The target is an RNase H type-1 domain-containing protein from Arabidopsis.

Target sequence: MWRLWRSRNQLVFQHQNLSWQSTLKRAKDDVQEWENAQEYIQSLNHYTVREGCNNRESTHQKWEQPPMGWIKCNYDGSFNYRTQQTNSGWLIRDDKGFYKGAAQAVGGTMNNALDSELQALVMAMQHTWSQGYRKVIFEGDSKQVEELLNRKQMHFGAFNWIREAWSWRKRFEEVIFSWTPRTNNQPADMLAKSHLPQDTSFIYHYFVPNFITNALHCNHY

Starting minibinder: NFSEKRVEEILELYAEMLLSNAKEELRAGSSYEEIERILQDMIDGWVKEFAKEVSDEEQIERPYETLEEIKAEIMEIVKLVLERR

Modelled complex:
Amino acid sequence: MWRLWRSRNQLVFQHQNLSWQSTLKRAKDDVQEWENAQEYIQSLNHYTVREGCNNRESTHQKWEQPPMGWIKCNYDGSFNYRTQQTNSGWLIRDDKGFYKGAAQAVGGTMNNALDSELQALVMAMQHTWSQGYRKVIFEGDSKQVEELLNRKQMHFGAFNWIREAWSWRKRFEEVIFSWTPRTNNQPADMLAKSHLPQDTSFIYHYFVPNFITNALHCNHY
Amino acid sequence: NFSEKRVEEILELYAEMLLSNAKEELRAGSSYEEIERILQDMIDGWVKEFAKEVSDEEQIERPYETLEEIKAEIMEIVKLVLERR
């Protein structure tokens, strides 16, 4: 059964047009892209380090600005156990730590908090892309989301969200999925949990909303 | 259990994830052996989670074999890149 759905009647043919084979063929044809600049890697090293996660979990008390030419988008989802209602919040700061905007959105009804976090990430990706940003660090306070997006773990109940996030990742020039402790993600958490006006499904905050001002000062780098 | 179409979608996503990880490790200066180990850890983790979703371990072997083929193809690319350095 399994061999048949890889491509019917293609058990021995190596040049079959399966989607993953096409992806690998393109990668082989474009080996030059694989040799990208060493400078890029070193400026982002602490976000992409493959060693134990202890350094990322350690006691950094302050939000860190992204490298030059990048923006950082902090995001969070909220989940109401009684109503199963979700909301999403995110904010954007540039490579000098300056506020570039924030948003709140009403989410769908979900069955768990993990889905609310992934929904918030996908909404944040869509919004940052629409604003013209192409090199983005998406930073949240769910270690499970970071592990799922960075291929350290898989949870098939979340497959559709992971697939959607990766589909949006491909539209960007570069994306990093990062984790931070909740204490360093307070502005996004407050945005996700704050009340939206009646009949409002989306708010863009051009100016810093008053209710996150103190949290942004505490996040100041 | 997963449909044939769903398994193809899963394999497509993981091929992209494995490729992306190999690229990131090459940019970080990782060796051929370090990269292969990282990709294998991803595949092993995937298999552990996939096994929770199927009722029969036979249904695991085919996707696992495909992921190993994908890894082998990626490691050929890694080898070509490292030979050019």

Every structure and every effect on binding described here is a computed prediction, not a measurement.

The first mutant is Ser20Glu, in the binder's first helix, where the serine rests against target Trp166 and hydrogen-bonds to Arg169. Predicted binding is better than that of the starting design, so this becomes the current lead. Glu20 stays against Trp166 without the hydrogen bond, and binder Met42 leaves target Arg151. No new contact explains the gain, though an acid may suit the nearby arginines.

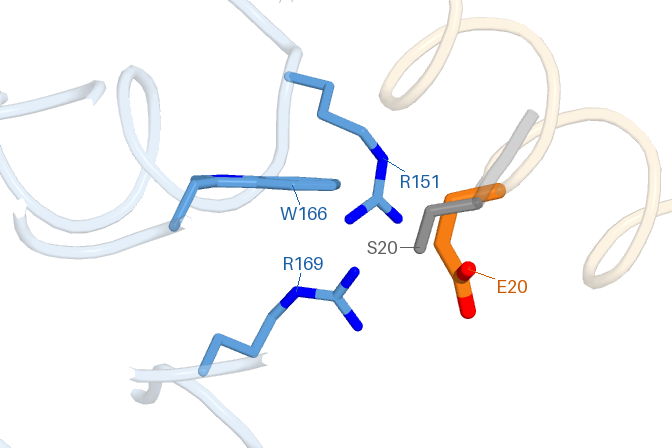
Ser20Glu, with the old side chain gray, the new one orange, and target Arg151, Trp166 and Arg169 blue. Each close-up shows one of several predicted models, with close polar atoms joined by dashes; the description keeps to bonds found in a majority of the models.

Trp46Tyr, in the second helix, replaces a ring that only grazes target Gln153, Met154 and Phe156. Modelled binding is weaker, and the swap is dropped. The tyrosine settles against Phe156, but binder Glu9 and Ile70 lose their packing with target Arg163 and Leu24, respectively. Those losses may outweigh new contacts at target Gln38.

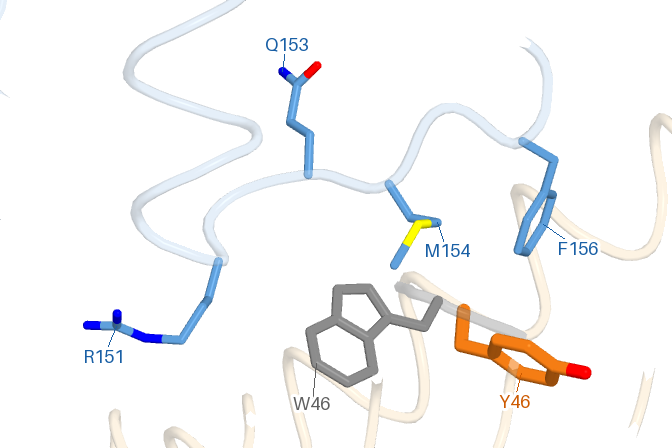
Trp46Tyr beside target Gln153, Met154 and Phe156.

Leu11Phe enlarges a first-helix residue that just brushes target Trp20. The result is likely a far poorer binder than the current lead, so leucine stays. The ring engages Trp20 no better, and binder Ile70 loses target Leu24. Perhaps the extra bulk disturbs how the binder's helices sit together.

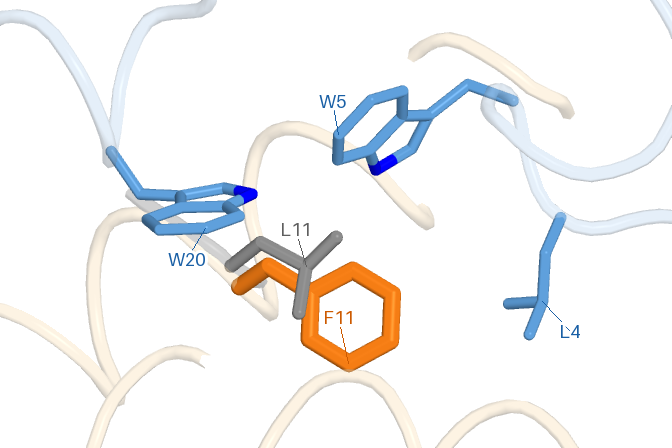
Leu11Phe with target Leu4, Trp5 and Trp20.

Arg84His, near the end of the third helix, changes a side chain lying against target Val31. Predicted binding is on par with that of the current lead, which keeps its arginine. The histidine gives up Val31 and only skims target Glu35, suggesting that this peripheral contact contributes little.

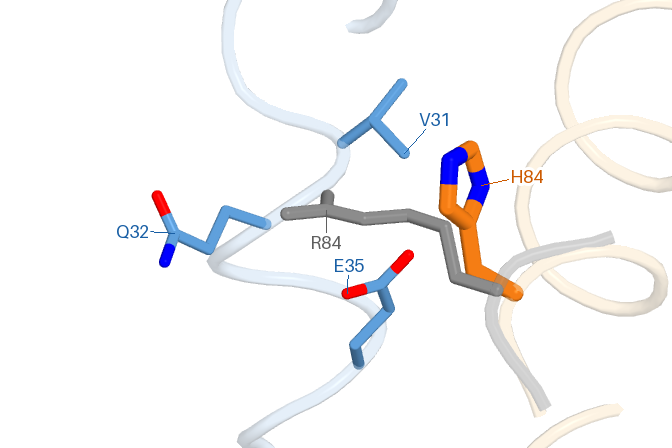
Arg84His near target Val31, Gln32 and Glu35.

Met17Gln alters a first-helix residue nestled against target Met154 and Trp166. Computed binding is weaker, and the methionine remains. Glutamine keeps Trp166 but trades Met154 for target Arg151. A polar amide is probably a poor match for this largely hydrophobic patch.

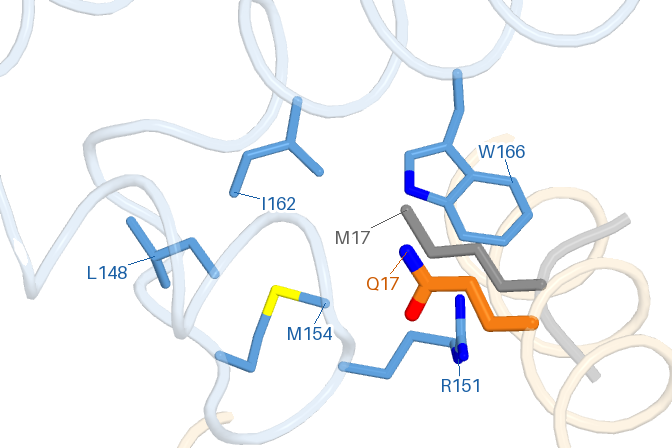
Met17Gln among target Arg151, Met154, Ile162 and Trp166.

Glu53Trp replaces a second-helix glutamate that leans on target Phe156. This is expected to be a much poorer binder and is set aside. Tryptophan covers Phe156 and neighbouring Gly157, while binder Glu49 gains a hydrogen bond to the Phe156 backbone. The added contacts do not explain the loss.

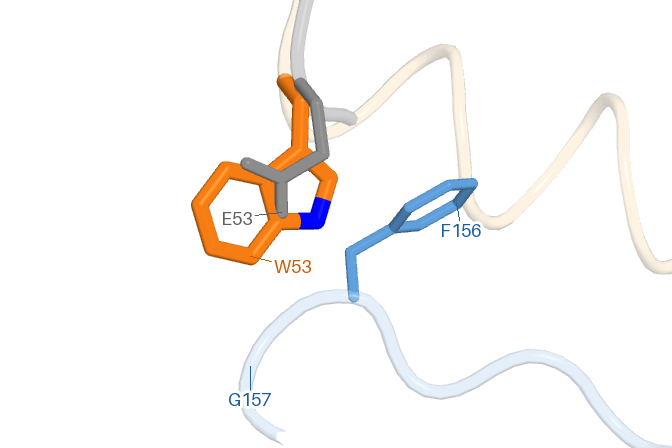
Glu53Trp beside target Phe156 and Gly157.

Glu53Gly removes that same side chain from target Phe156 altogether. Predicted binding is worse than that of the current lead, so Glu53 stays. Glycine makes no lasting contact, and binder Glu9 loses its packing with target Arg163, although binder Glu49 picks up target Met154 and His155. Glutamate may offer a useful middle size here, and it supports a helix better than glycine does.

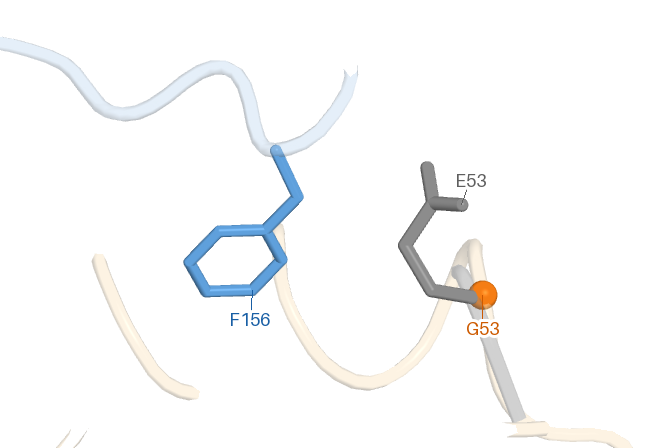
Glu53Gly with target Phe156.

Asn21Gln lengthens a first-helix residue that has no consistent contact with the target. Modelled binding is stronger, and this mutant becomes the current lead. Gln21 hydrogen-bonds to target Arg151, and binder Trp46 now rests on target Phe156. The extra methylene probably lets the amide reach a partner that asparagine cannot hold.

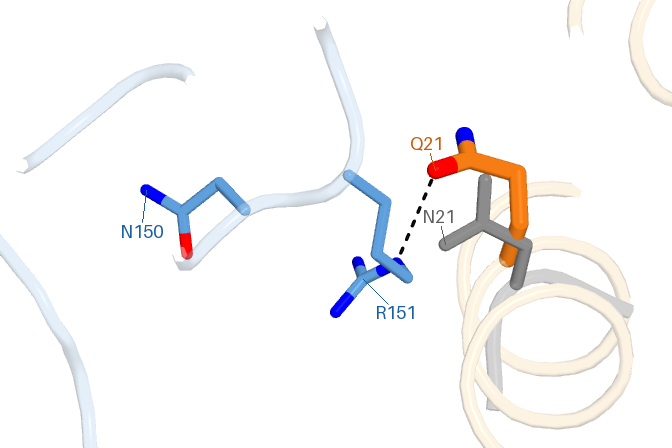
Asn21Gln near target Asn150 and Arg151.

The next mutant pairs Glu12Asp with Trp46Tyr. Glu12, in the first helix, touches and hydrogen-bonds to target Ser19, while Trp46 lies on target Phe156. The pair likely makes a better binder, and both swaps are carried forward. Asp12 stays against Ser19 and hydrogen-bonds to the backbone of target Trp20, and Tyr46 bonds to that of target Lys152. Binder Met17, Glu20 and Gln21 also gather around Lys152. Since Trp46Tyr alone was unfavorable earlier, either Asp12 supplies the gain or the tyrosine depends on its surroundings, which now include Gln21.

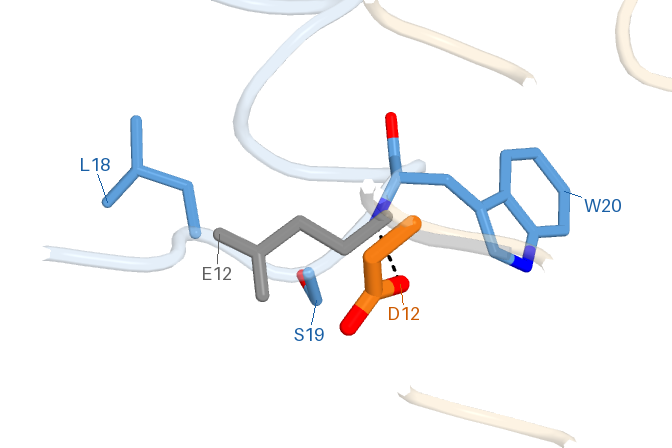
Glu12Asp beside target Leu18, Ser19 and Trp20.

Ile70Val trims a third-helix residue seated on target Trp20 and Leu24. Predicted binding is worse than that of the current lead, and isoleucine is retained. Valine touches both partners, but binder Leu19 loses Leu24, and first-helix contacts move from target Lys152 toward Arg151. The smaller side chain probably fills this hydrophobic seam less well.

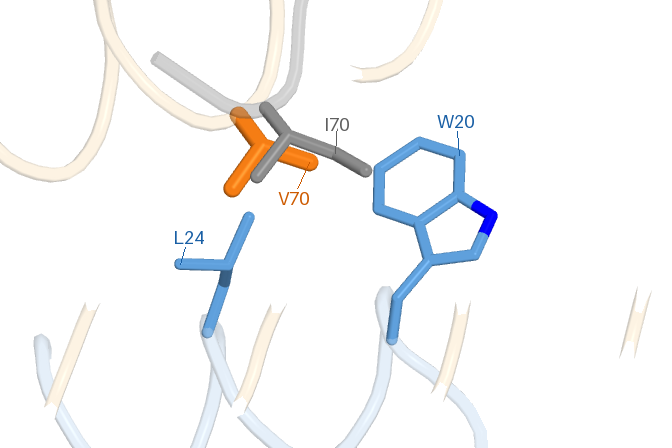
Ile70Val with target Trp20 and Leu24.

One turn along, Glu73Ile replaces a glutamate lying against target Leu24. Computed binding is about the same, and the swap is not kept. Isoleucine makes the same contact, so the glutamate's aliphatic stem may already provide all the packing needed.

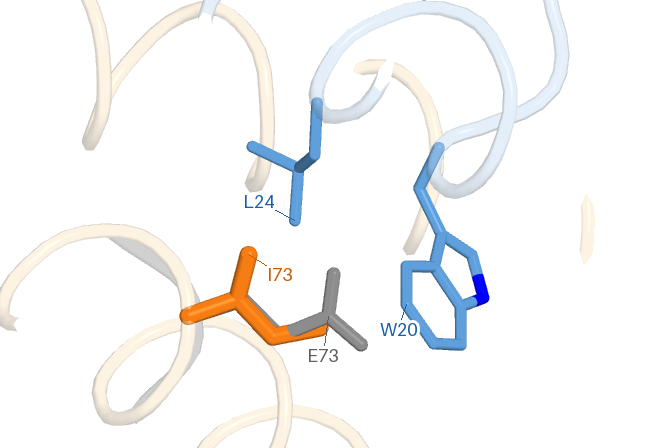
Glu73Ile near target Trp20 and Leu24.

Ile77Asp and Val81Arg together put charges into the third helix. Ile77 sits against target Ala27, Lys28 and Trp34, and Val81 also meets Trp34. This is predicted to be a far poorer binder, and neither swap survives. Asp77 keeps only Lys28, Arg81 still touches Trp34, and the binder shifts on the target. Lost hydrophobic cover is a plausible cause, though the two swaps cannot be separated.

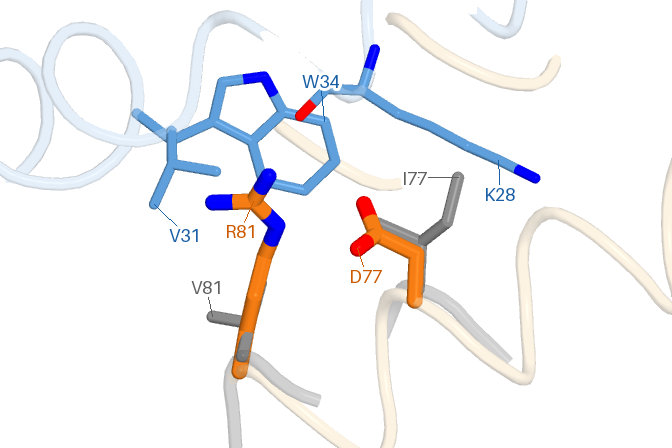
Ile77Asp and Val81Arg by target Lys28, Val31 and Trp34, with the old binder laid onto the new pose.

Glu49Trp changes another second-helix neighbour of target Phe156. Modelled binding is far worse than that of the current lead, which keeps Glu49. The tryptophan lies along target Lys152, Gln153 and Met154 instead, the binder moves, and its Met17 and Glu20 lose Lys152. The large ring may be crowding out the first helix at this loop.

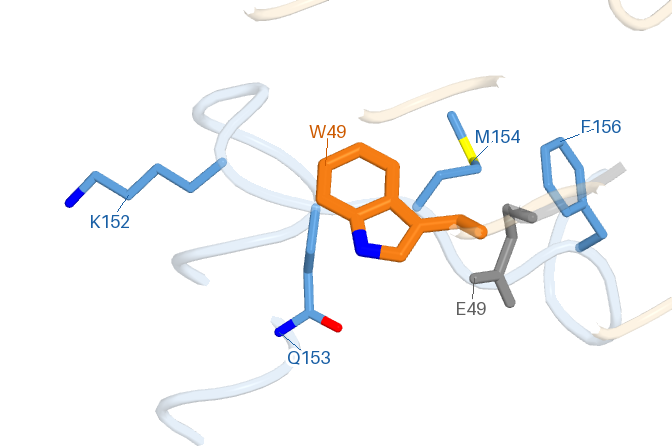
Glu49Trp with target Lys152, Gln153, Met154 and Phe156.

Gln21Asp shortens the glutamine that now touches and hydrogen-bonds to target Lys152. Predicted binding is much weaker, so Gln21 stays. Aspartate forms a salt bridge with Lys152, and binder Glu73 gains one with target Lys28, so the contacts do not account for the drop. With asparagine also trailing glutamine, reach may matter here, and another acid beside binder Glu20 and Glu24 may add repulsion.

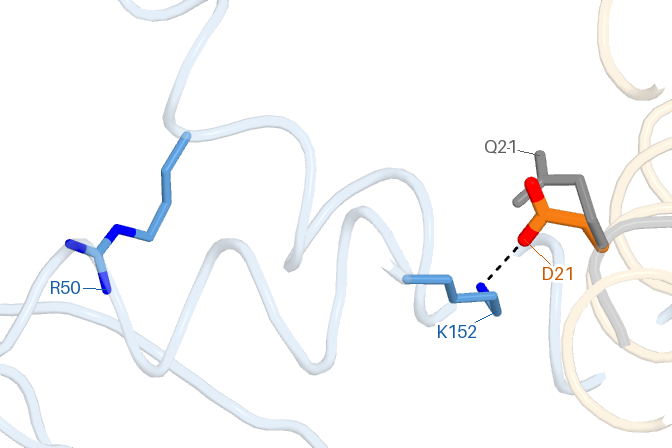
Gln21Asp with target Arg50 and Lys152.

Tyr14Leu, Met17Phe and Pro63Val come together. In the first helix, Tyr14 touches target Met154, and Met17 meets target Lys152 and Trp166; Pro63, in the third, has no regular target partner. The trio likely gives a better binder and becomes the current lead. Phe17 fits among target Arg151, Met154, Ile162 and Trp166, Leu14 only grazes Met154 and Phe156, and Val63 stays out of contact. Binder Glu16 gains a hydrogen bond to Trp166, while binder Glu20 and Gln21 switch from Lys152 to Arg151. Fuller packing by Phe17 is an attractive explanation, but removing proline could also steady the helix, and no swap is tested alone.

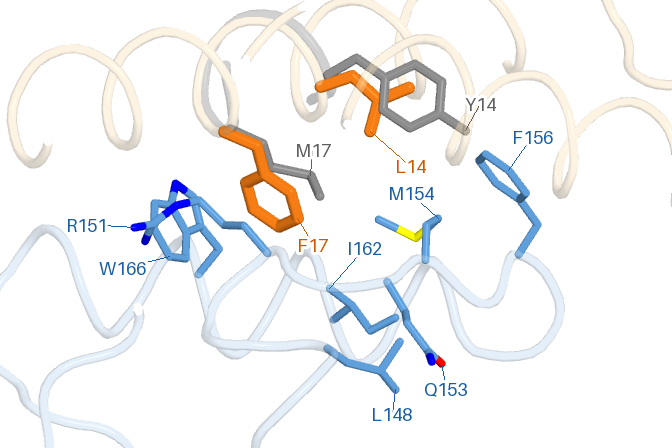
Met17Phe and Tyr14Leu among target Arg151, Met154, Phe156, Ile162 and Trp166.

Another mutant combines Phe17Tyr, Phe50Lys and Arg84Lys. Phe17 occupies the pocket just described, Phe50 in the second helix rests on target Phe156, and Arg84 touches target Glu35. Predicted binding is far worse than that of the current lead, and all three are discarded. The binder cannot be placed reliably, so there are no new contacts to interpret. Burying a hydroxyl at position 17 or putting a charge in place of the ring at 50 could each be costly.

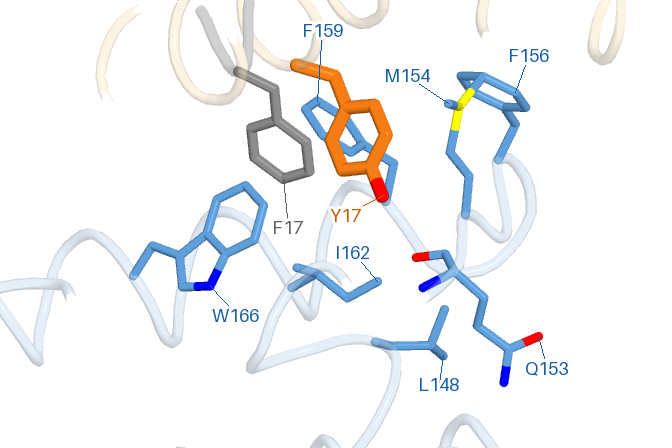
Phe17Tyr with target Leu148, Met154, Ile162 and Trp166.

The best design overall carries Glu12Asp, Tyr14Leu, Met17Phe, Ser20Glu, Asn21Gln, Trp46Tyr and Pro63Val. Its interface is modelled with confidence, and it is predicted to bind far better than the starting design.

Final sequence: NFSEKRVEEILDLLAEFLLEQAKEELRAGSSYEEIERILQDMIDGYVKEFAKEVSDEEQIERVYETLEEIKAEIMEIVKLVLERR

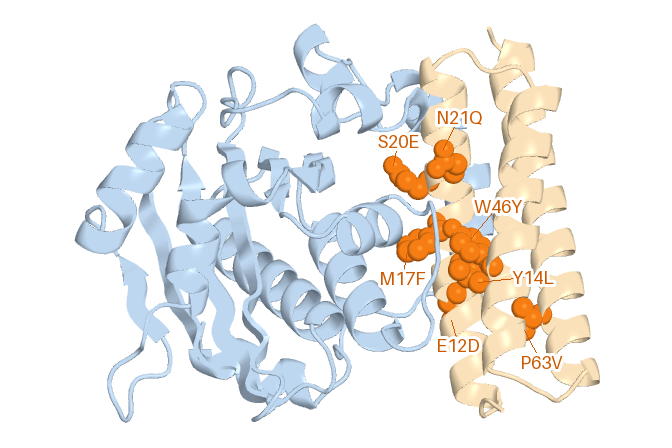
The whole final complex, with the target pale blue, the binder pale orange and the side chains that differ from the start as orange spheres.

The predictions favor a binder that covers two hydrophobic areas of this target. At the first, binder Ile10, Leu13, Phe17 and Phe50 cover target Met154, Phe156, Phe159, Ile162 and Trp166, and position 17 appears to want a large nonpolar side chain. At the second, binder Leu19, Ile70, Ile77 and Val81 follow the target helix from Trp20 to Trp34, where full-sized aliphatic side chains are preferred.

Around these patches, the favored residues are polar. Binder glutamates 9, 16, 20 and 24 pair with target Arg163, Lys170, Arg169 and Arg151, respectively, and position 21 does best with glutamine's long neutral amide. Binder Asp12 and Tyr46, favored as a pair, hydrogen-bond to the target backbone, while positions 73 and 84 tolerate the single swaps tried.

The predictions argue against large aromatics at binder positions 11, 49 and 53, glycine at 53, a polar residue at 17, a short acid at 21, a smaller side chain at 70, and charges at 77 and 81 together. An extra contact or salt bridge is not by itself a sign of better predicted binding.